# Shaping a minibinder for a GIY-YIG nuclease family protein

The target was a GIY-YIG nuclease family protein from Bacteroidales. The site was a mostly helical surface, with several leucines set among charged and polar side chains.

Target sequence: MKKNCWVYILRNESGEITIGFSVDMDEKFTEISMRKEKLYYLRPFEEPFDGLAHKHLLDSLSKDTINLLVRRNREQTEIYKEVFRKMQ

Starting minibinder, 69 residues long: MLEELLREVLRRFKRIGITDEDAIEIFSNMSEEDVRKIVRWLRREFGFSTEEAREVVRALREYVRRLQQ

All structures and binding outcomes described here came from computer prediction, and none was measured.

At the start, the binder's first helix paired Arg15 with target Asp50 and rested Ile16 against target Asp50 and Ala53. The second helix lay across target Leu61, Leu68, Leu69 and Arg72, while the third set Trp41 against target His56 and Leu57. Each step made replacements in the parent sequence, meaning the best binder up to that point.

## Step 1: Gly17 and Glu25

Glutamate in place of Gly17, with aspartate in place of Glu25, was predicted to impair binding severely. In the parent, the loop glycine's backbone hydrogen-bonded to target Arg43, and Glu25 on helix 2 reached across target Leu68 and Leu69 to form a salt bridge with Arg72. The variant had no reliable placement on the target. The loop may have needed glycine's flexibility, or aspartate may have been too short.

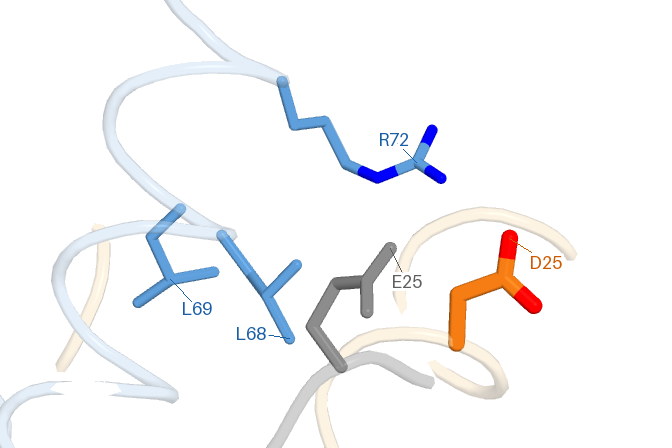
Aspartate in place of Glu25, overlaid on the parent's pose, with the old side chain gray, the new one orange and target Leu68, Leu69 and Arg72 blue. These views use one predicted model apiece and draw its polar contacts as dashes; the discussion ignores those that don't recur across predictions.

## Step 2: Ile16 and Lys37

With methionine in place of Ile16 and proline in place of Lys37, computed binding went down sharply. Ile16 had sat against target Asp50 and Ala53, and Lys37 against target Ser60, but no convincing complex emerged for the variant. Proline cannot donate a backbone hydrogen bond and may have distorted helix 3, though the methionine could also have been responsible.

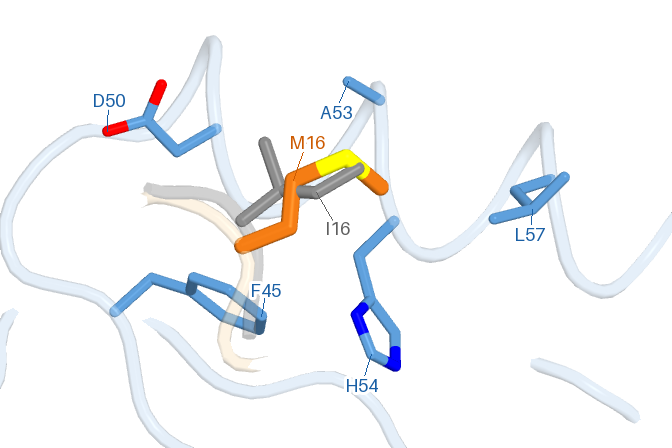
Methionine in place of Ile16, overlaid on the parent's pose near target Asp50, Ala53 and His54.

## Step 3: Glu25 and Asp34

Serine in place of Glu25 and leucine in place of Asp34 were predicted to weaken binding greatly. The binder's position became uncertain. Serine probably could not span the target leucines and Arg72 as glutamate had, and leucine put a hydrophobic group where helix 3 had grazed the target's polar Ser62.

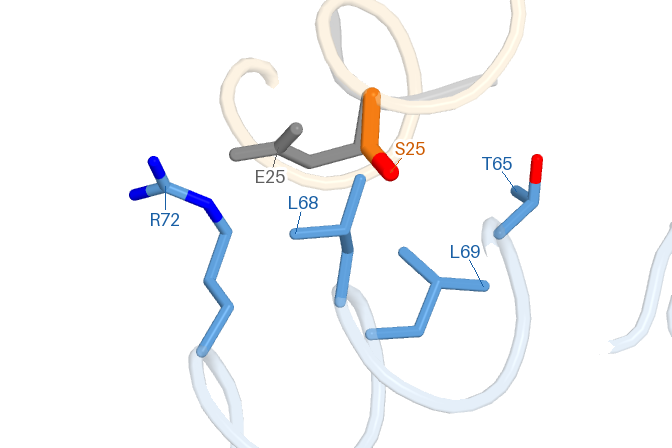
Serine in place of Glu25, superimposed on the parent's pose beside target Leu68, Leu69 and Arg72.

## Step 4: Asp22 and Ile38

A variant with glutamine in place of Asp22 and threonine in place of Ile38 was predicted to bind far worse. Asp22 on helix 2 had touched target Leu69 and hydrogen-bonded to Asn73, while Ile38 on helix 3 had skimmed target Leu57, Ser60 and Leu61. Losing either a negative charge or hydrophobic bulk could have mattered, but there was no dependable structure to inspect.

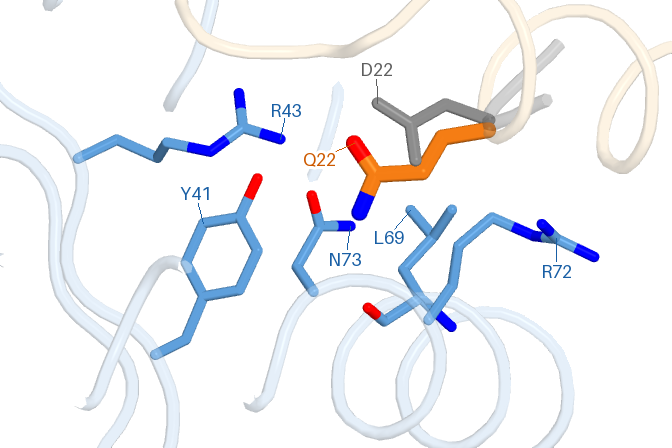
Glutamine in place of Asp22, overlaid on the parent's pose near target Arg43, Leu69 and Asn73.

## Step 5: Asp22 and Lys37

Glutamate in place of Asp22, with glycine in place of Lys37, was predicted to improve binding. One carbon longer than aspartate, Glu22 kept the contacts with target Leu69 and Asn73 and added a salt bridge to target Arg43, a plausible source of the gain. Gly37 only brushed target Ser60, but nearby binder Glu33 and Asp34 now engaged target Ser62. Binder Ile16 shifted its packing from target Asp50 to His54, and binder Glu25 slipped off the target leucines. This variant became the parent sequence.

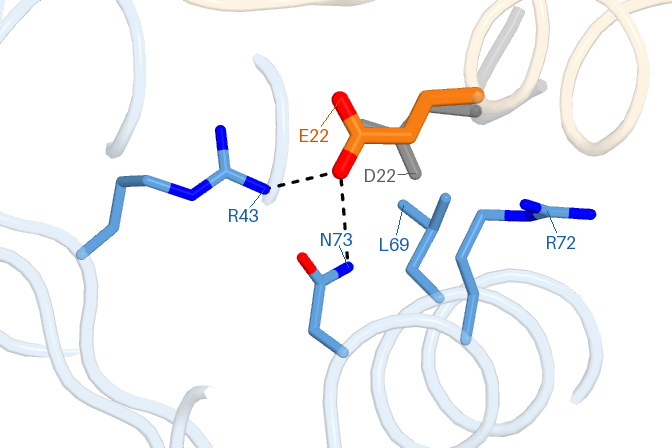
Glutamate in place of Asp22, with target Arg43, Leu69, Arg72 and Asn73.

## Step 6: Glu25 and Ser31

With tyrosine in place of Glu25 and alanine in place of Ser31, the modelled interface deteriorated badly. Tyr25 still lay against target Arg72, with a hydrogen bond instead of the salt bridge, and loop position 31 lost its faint contact with target Ser62. Yet new interactions appeared, including a salt bridge from binder Glu21 to target Arg72, so the contacts did not explain so large a drop.

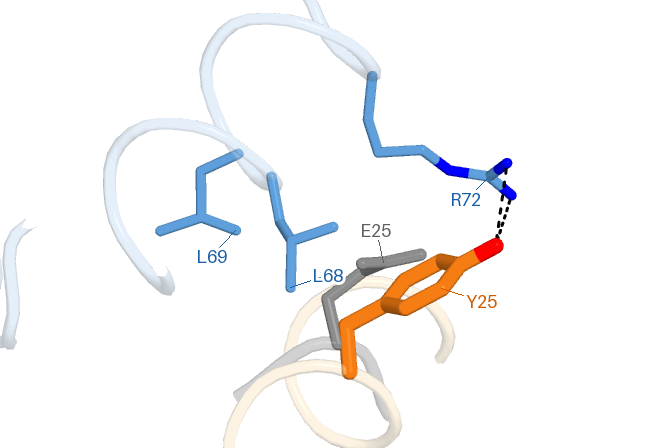
Tyrosine in place of Glu25, beside target Leu68, Leu69 and Arg72.

## Step 7: Ile16 and Gly17

Valine in place of Ile16 and methionine in place of Gly17 sent computed binding steeply down. Both backbone hydrogen bonds survived, Val16 added contact with target Asp50, and Met17 reached target Met1 and Phe45. Nothing in these contacts accounted for the loss, although strain in a loop deprived of glycine was one possibility.

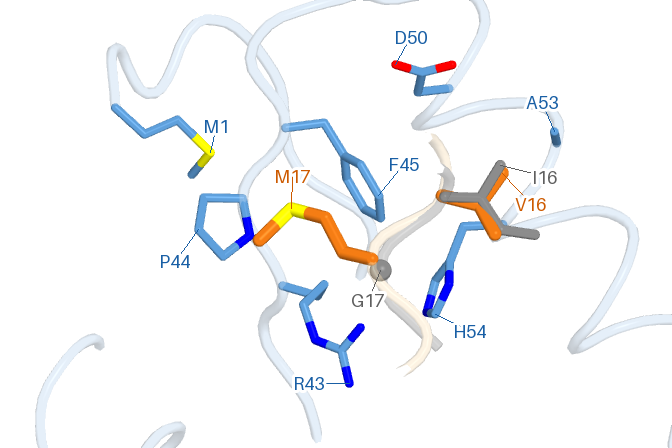
Valine in place of Ile16 and methionine in place of Gly17, with target Met1, Arg43, Phe45, Asp50 and His54.

## Step 8: Glu21 and Ile26

Arginine in place of Glu21 and histidine in place of Ile26, both on helix 2, were predicted to impair binding heavily. No clear binding arrangement remained. Glu21 had rested on target Arg72, which might repel another arginine. Ile26 had nestled against target Leu61 and Leu69, probably poor surroundings for a polar ring.

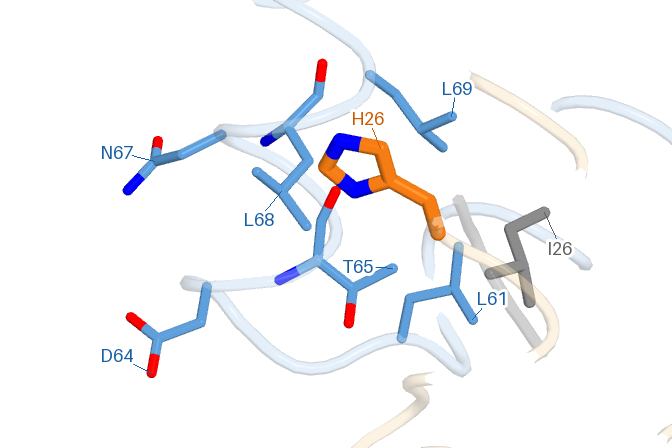
Histidine in place of Ile26, laid over the parent's pose near target Leu61, Thr65 and Leu69.

## Step 9: Ile16 and Glu22

With leucine in place of Ile16 and glutamine in place of Glu22, the design was predicted to bind much worse. It could not be positioned with confidence. Neutral glutamine cannot form the salt bridge to target Arg43, and leucine, branched differently from isoleucine, may have fitted less well against target Ala53 and His54.

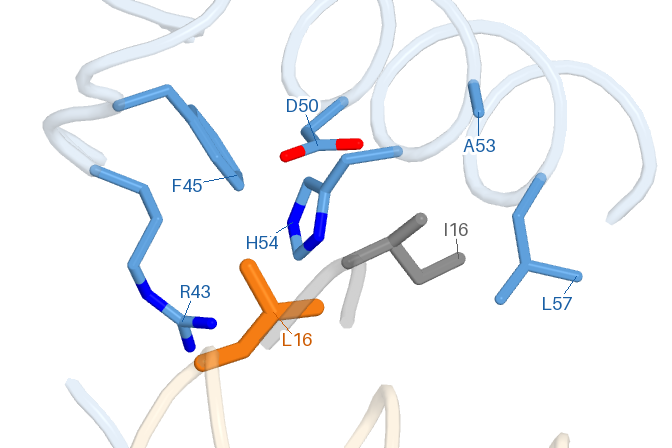
Leucine in place of Ile16, overlaid on the parent's pose beside target Asp50, Ala53 and His54.

## Step 10: Asp34 and Glu45

Tyrosine in place of Asp34 and glycine in place of Glu45 were predicted to weaken binding drastically. Asp34 had hydrogen-bonded to target Ser62 and Thr65, whereas Glu45 had only grazed target Ala53 and His56. The variant gave no trustworthy complex. A bulky ring may have disrupted those hydrogen bonds, or glycine may have loosened helix 3.

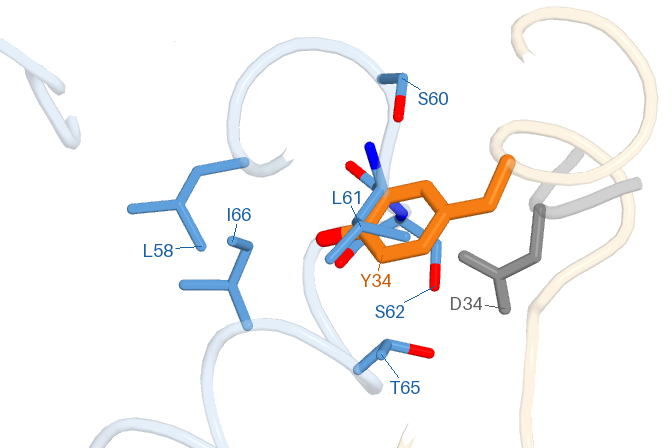
Tyrosine in place of Asp34, superimposed on the parent's pose near target Leu61, Ser62 and Thr65.

## Step 11: Glu25 and Asp34

Leucine in place of Glu25 and glutamate in place of Asp34 were predicted to strengthen binding. Leu25 gave up a salt bridge but lay against target Leu68 and Leu69 as well as Arg72, matching a hydrophobic patch with a hydrophobic side chain. Glu34 kept the hydrogen bonds to target Ser62 and Thr65 and added packing against Leu61 and Ser62. Farther away, binder Arg12 engaged target Phe49 and Asp50, while binder Glu33 lost its packing against target Ser62. Either replacement could have driven the gain, and both passed into the new parent sequence.

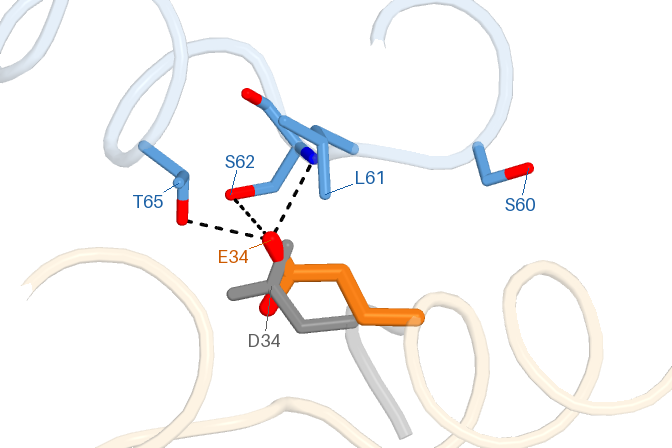
Glutamate in place of Asp34, with target Ser60, Leu61, Ser62 and Thr65.

## Step 12: Arg12 and Arg44

Methionine in place of Arg12 and glutamine in place of Arg44 left computed binding essentially unchanged. Helix 1 lost Arg12's contact with target Phe49 and its salt bridge to Asp50, and helix 3 lost a hydrogen bond to target His56. Neither new residue held a lasting contact, suggesting that those interactions contributed little. The parent sequence was kept.

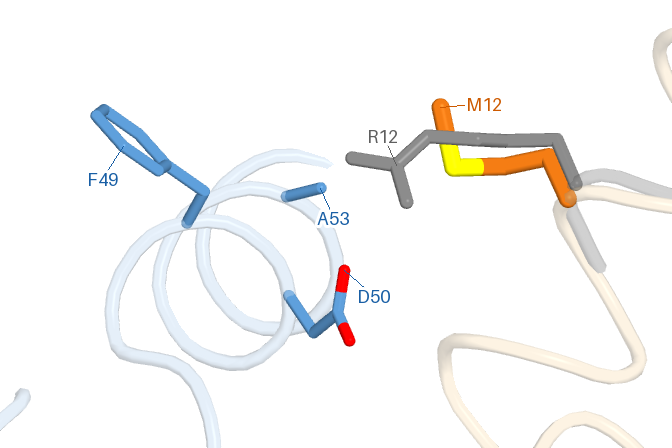
Methionine in place of Arg12, near target Phe49, Asp50 and Ala53.

## Step 13: Glu3 and Val9

With glutamine in place of Glu3 and alanine in place of Val9, computed binding went down a long way. Neither helix 1 position had a stable contact with the target before or after, so the interface offered no explanation. The smaller alanine may have weakened the binder's own core.

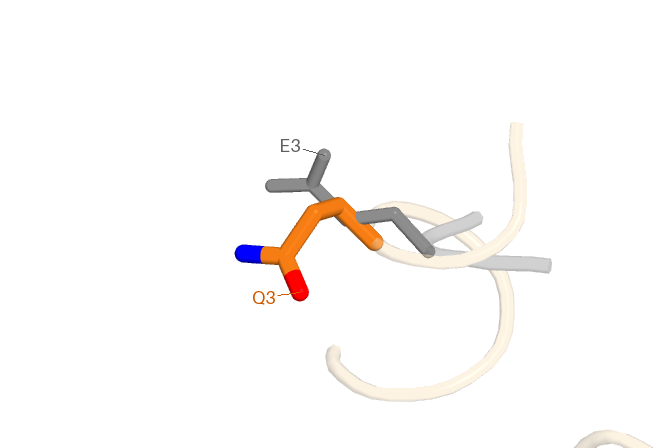
Glutamine in place of Glu3, with no target residue near enough to show.

## Step 14: Arg7 and Glu45

Glutamate in place of Arg7 and histidine in place of Glu45 were predicted to impair binding greatly. Arg7 on helix 1 had made no consistent target contact, while Glu45 had leaned on target Ala53. The variant's placement was unresolved and the cause unclear, though both replacements changed the binder's charge pattern.

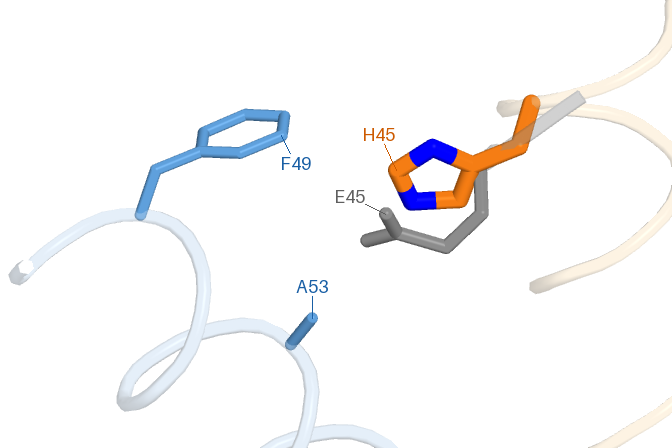
Histidine in place of Glu45, overlaid on the parent's pose beside target Phe49 and Ala53.

## Step 15: Phe13 and Ile16

A design with isoleucine in place of Phe13 and glutamine in place of Ile16 was predicted to bind far worse. It found no well-defined position. Glutamine brought a polar amide to the spot where Ile16 had fitted against target Asp50, Ala53 and His54. Phe13 had only brushed target Leu57, but its ring may have supported the binder's fold.

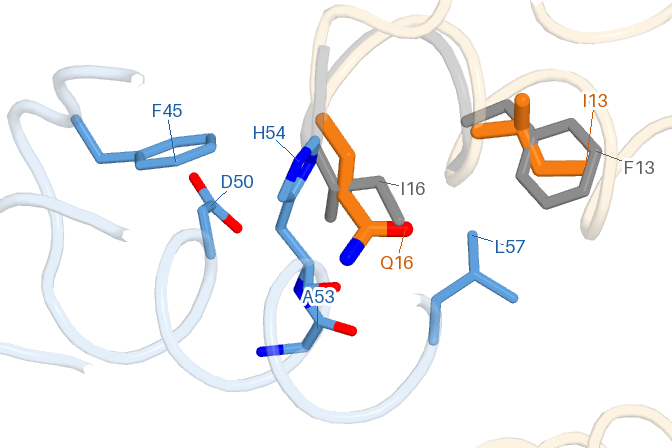
Glutamine in place of Ile16 and isoleucine in place of Phe13, laid over the parent's pose near target Ala53, His54 and Leu57.

## Step 16: Gly37 and Ala59

With lysine in place of Gly37 and leucine in place of Ala59, predicted binding stayed about level. The restored lysine rested against target Ser60, where glycine had made a backbone hydrogen bond, and position 59 on helix 4 stayed out of the interface. This hinted that Glu22 had mattered more than Gly37 in step 5. Neither replacement was carried forward.

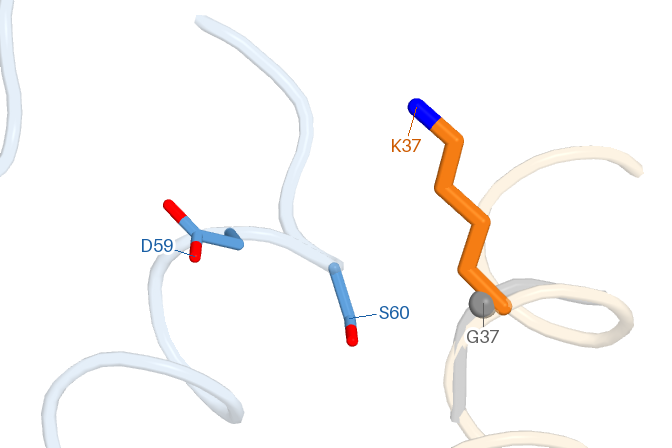
Lysine in place of Gly37, beside target Asp59 and Ser60.

## Step 17: Ile38 and Glu45

With arginine in place of Ile38 and tyrosine in place of Glu45, the modelled interface deteriorated sharply. Arg38 hydrogen-bonded to target Ser60, and Tyr45 spread over target Phe49, Leu52, Ala53 and His56. However, binder Ile16 lost its packing against target His54, Glu22 its hydrogen bond to target Asn73, and Glu34 its contact with target Leu61. The larger side chains may have nudged the binder out of a better fit.

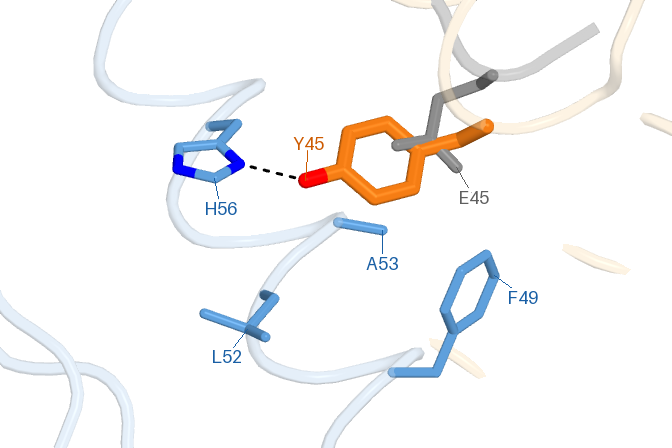
Tyrosine in place of Glu45, with target Phe49, Leu52, Ala53 and His56.

## Step 18: Gly37 and Trp41

Leucine in place of Gly37 and phenylalanine in place of Trp41 were predicted to weaken binding severely. No reliable complex emerged. Trp41 had covered target His56 and Leu57 and hydrogen-bonded to the backbone of target Ala53, which phenylalanine's ring cannot do. Since position 37 had tolerated lysine, losing tryptophan seemed the likelier cause, though it was not tested alone.

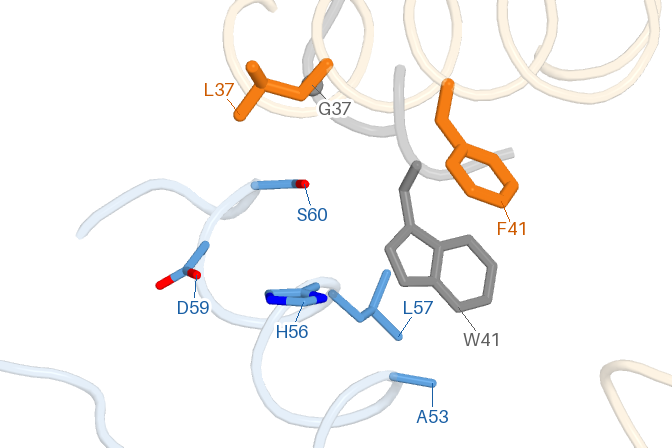
Phenylalanine in place of Trp41 and leucine in place of Gly37, overlaid on the parent's pose near target Ala53, His56, Leu57 and Ser60.

## Step 19: Ile26 and Gly37

Asparagine in place of Ile26 and tyrosine in place of Gly37 drove computed binding far down. The binder's orientation was left in doubt. Asparagine probably made a poor partner for target Leu61, which Ile26 had touched, and tyrosine may have crowded target Ser60.

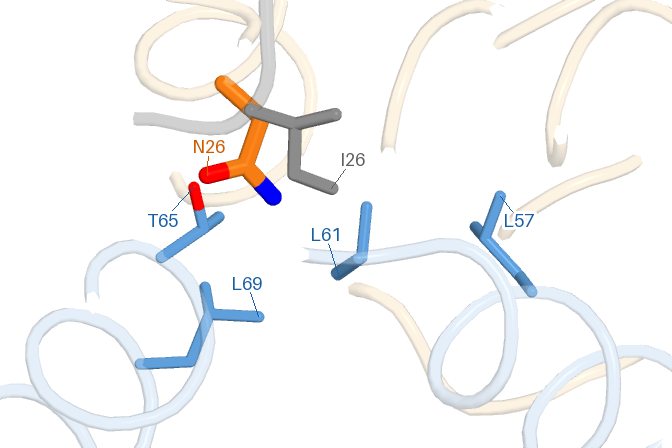
Asparagine in place of Ile26, superimposed on the parent's pose near target Leu57, Leu61, Thr65 and Leu69.

## What this target wants from a binder

The best design came from step 11 and was predicted to bind better than the start, with a confidently modelled interface. It carried glutamate in place of both Asp22 and Asp34, leucine in place of Glu25 and glycine in place of Lys37.

Final sequence: MLEELLREVLRRFKRIGITDEEAILIFSNMSEEEVRGIVRWLRREFGFSTEEAREVVRALREYVRRLQQ

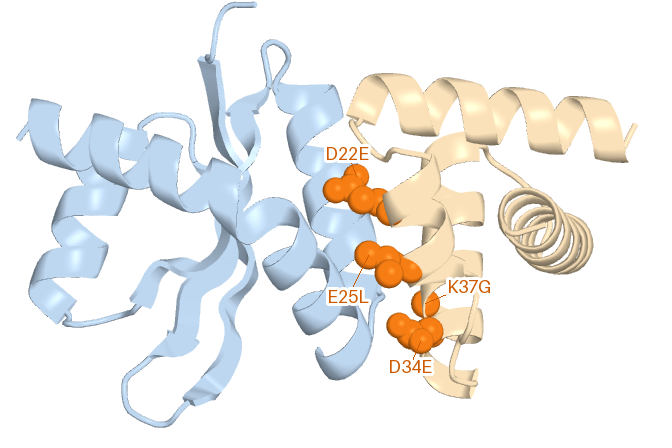
The final complex, with the target pale blue, the binder pale orange and side chains that differ from the start as orange spheres.

Because replacements came in pairs, preferences at single positions remain inferences. The predictions favored hydrophobic binder residues over the target's leucines: Ile18 on Leu57, Ile26 on Leu61, and Leu25 on Leu68 and Leu69. They also favored keeping binder Ile16 against target Ala53 and His54, Gly17 in the adjoining loop, and Trp41 across target His56 and Leu57.

Around this core, the predictions favored acidic side chains with enough reach: binder Glu22 for target Arg43 and Asn73, and Glu34 for target Ser62 and Thr65. Binder Arg15 and Glu21 supplied opposite charges for target Asp50 and Arg72. Binder Arg12 and Arg44 appeared dispensable, and position 37 accepted glycine or lysine.

The predictions argued against polar residues at binder positions 16, 26 and 38, against losing the acid at 22 or 34, and against assuming that positions outside the interface were free to change. Extra contacts were no guarantee either, since variants with methionine at 17 or tyrosine at 45 reached new parts of the target and were still predicted to bind far worse.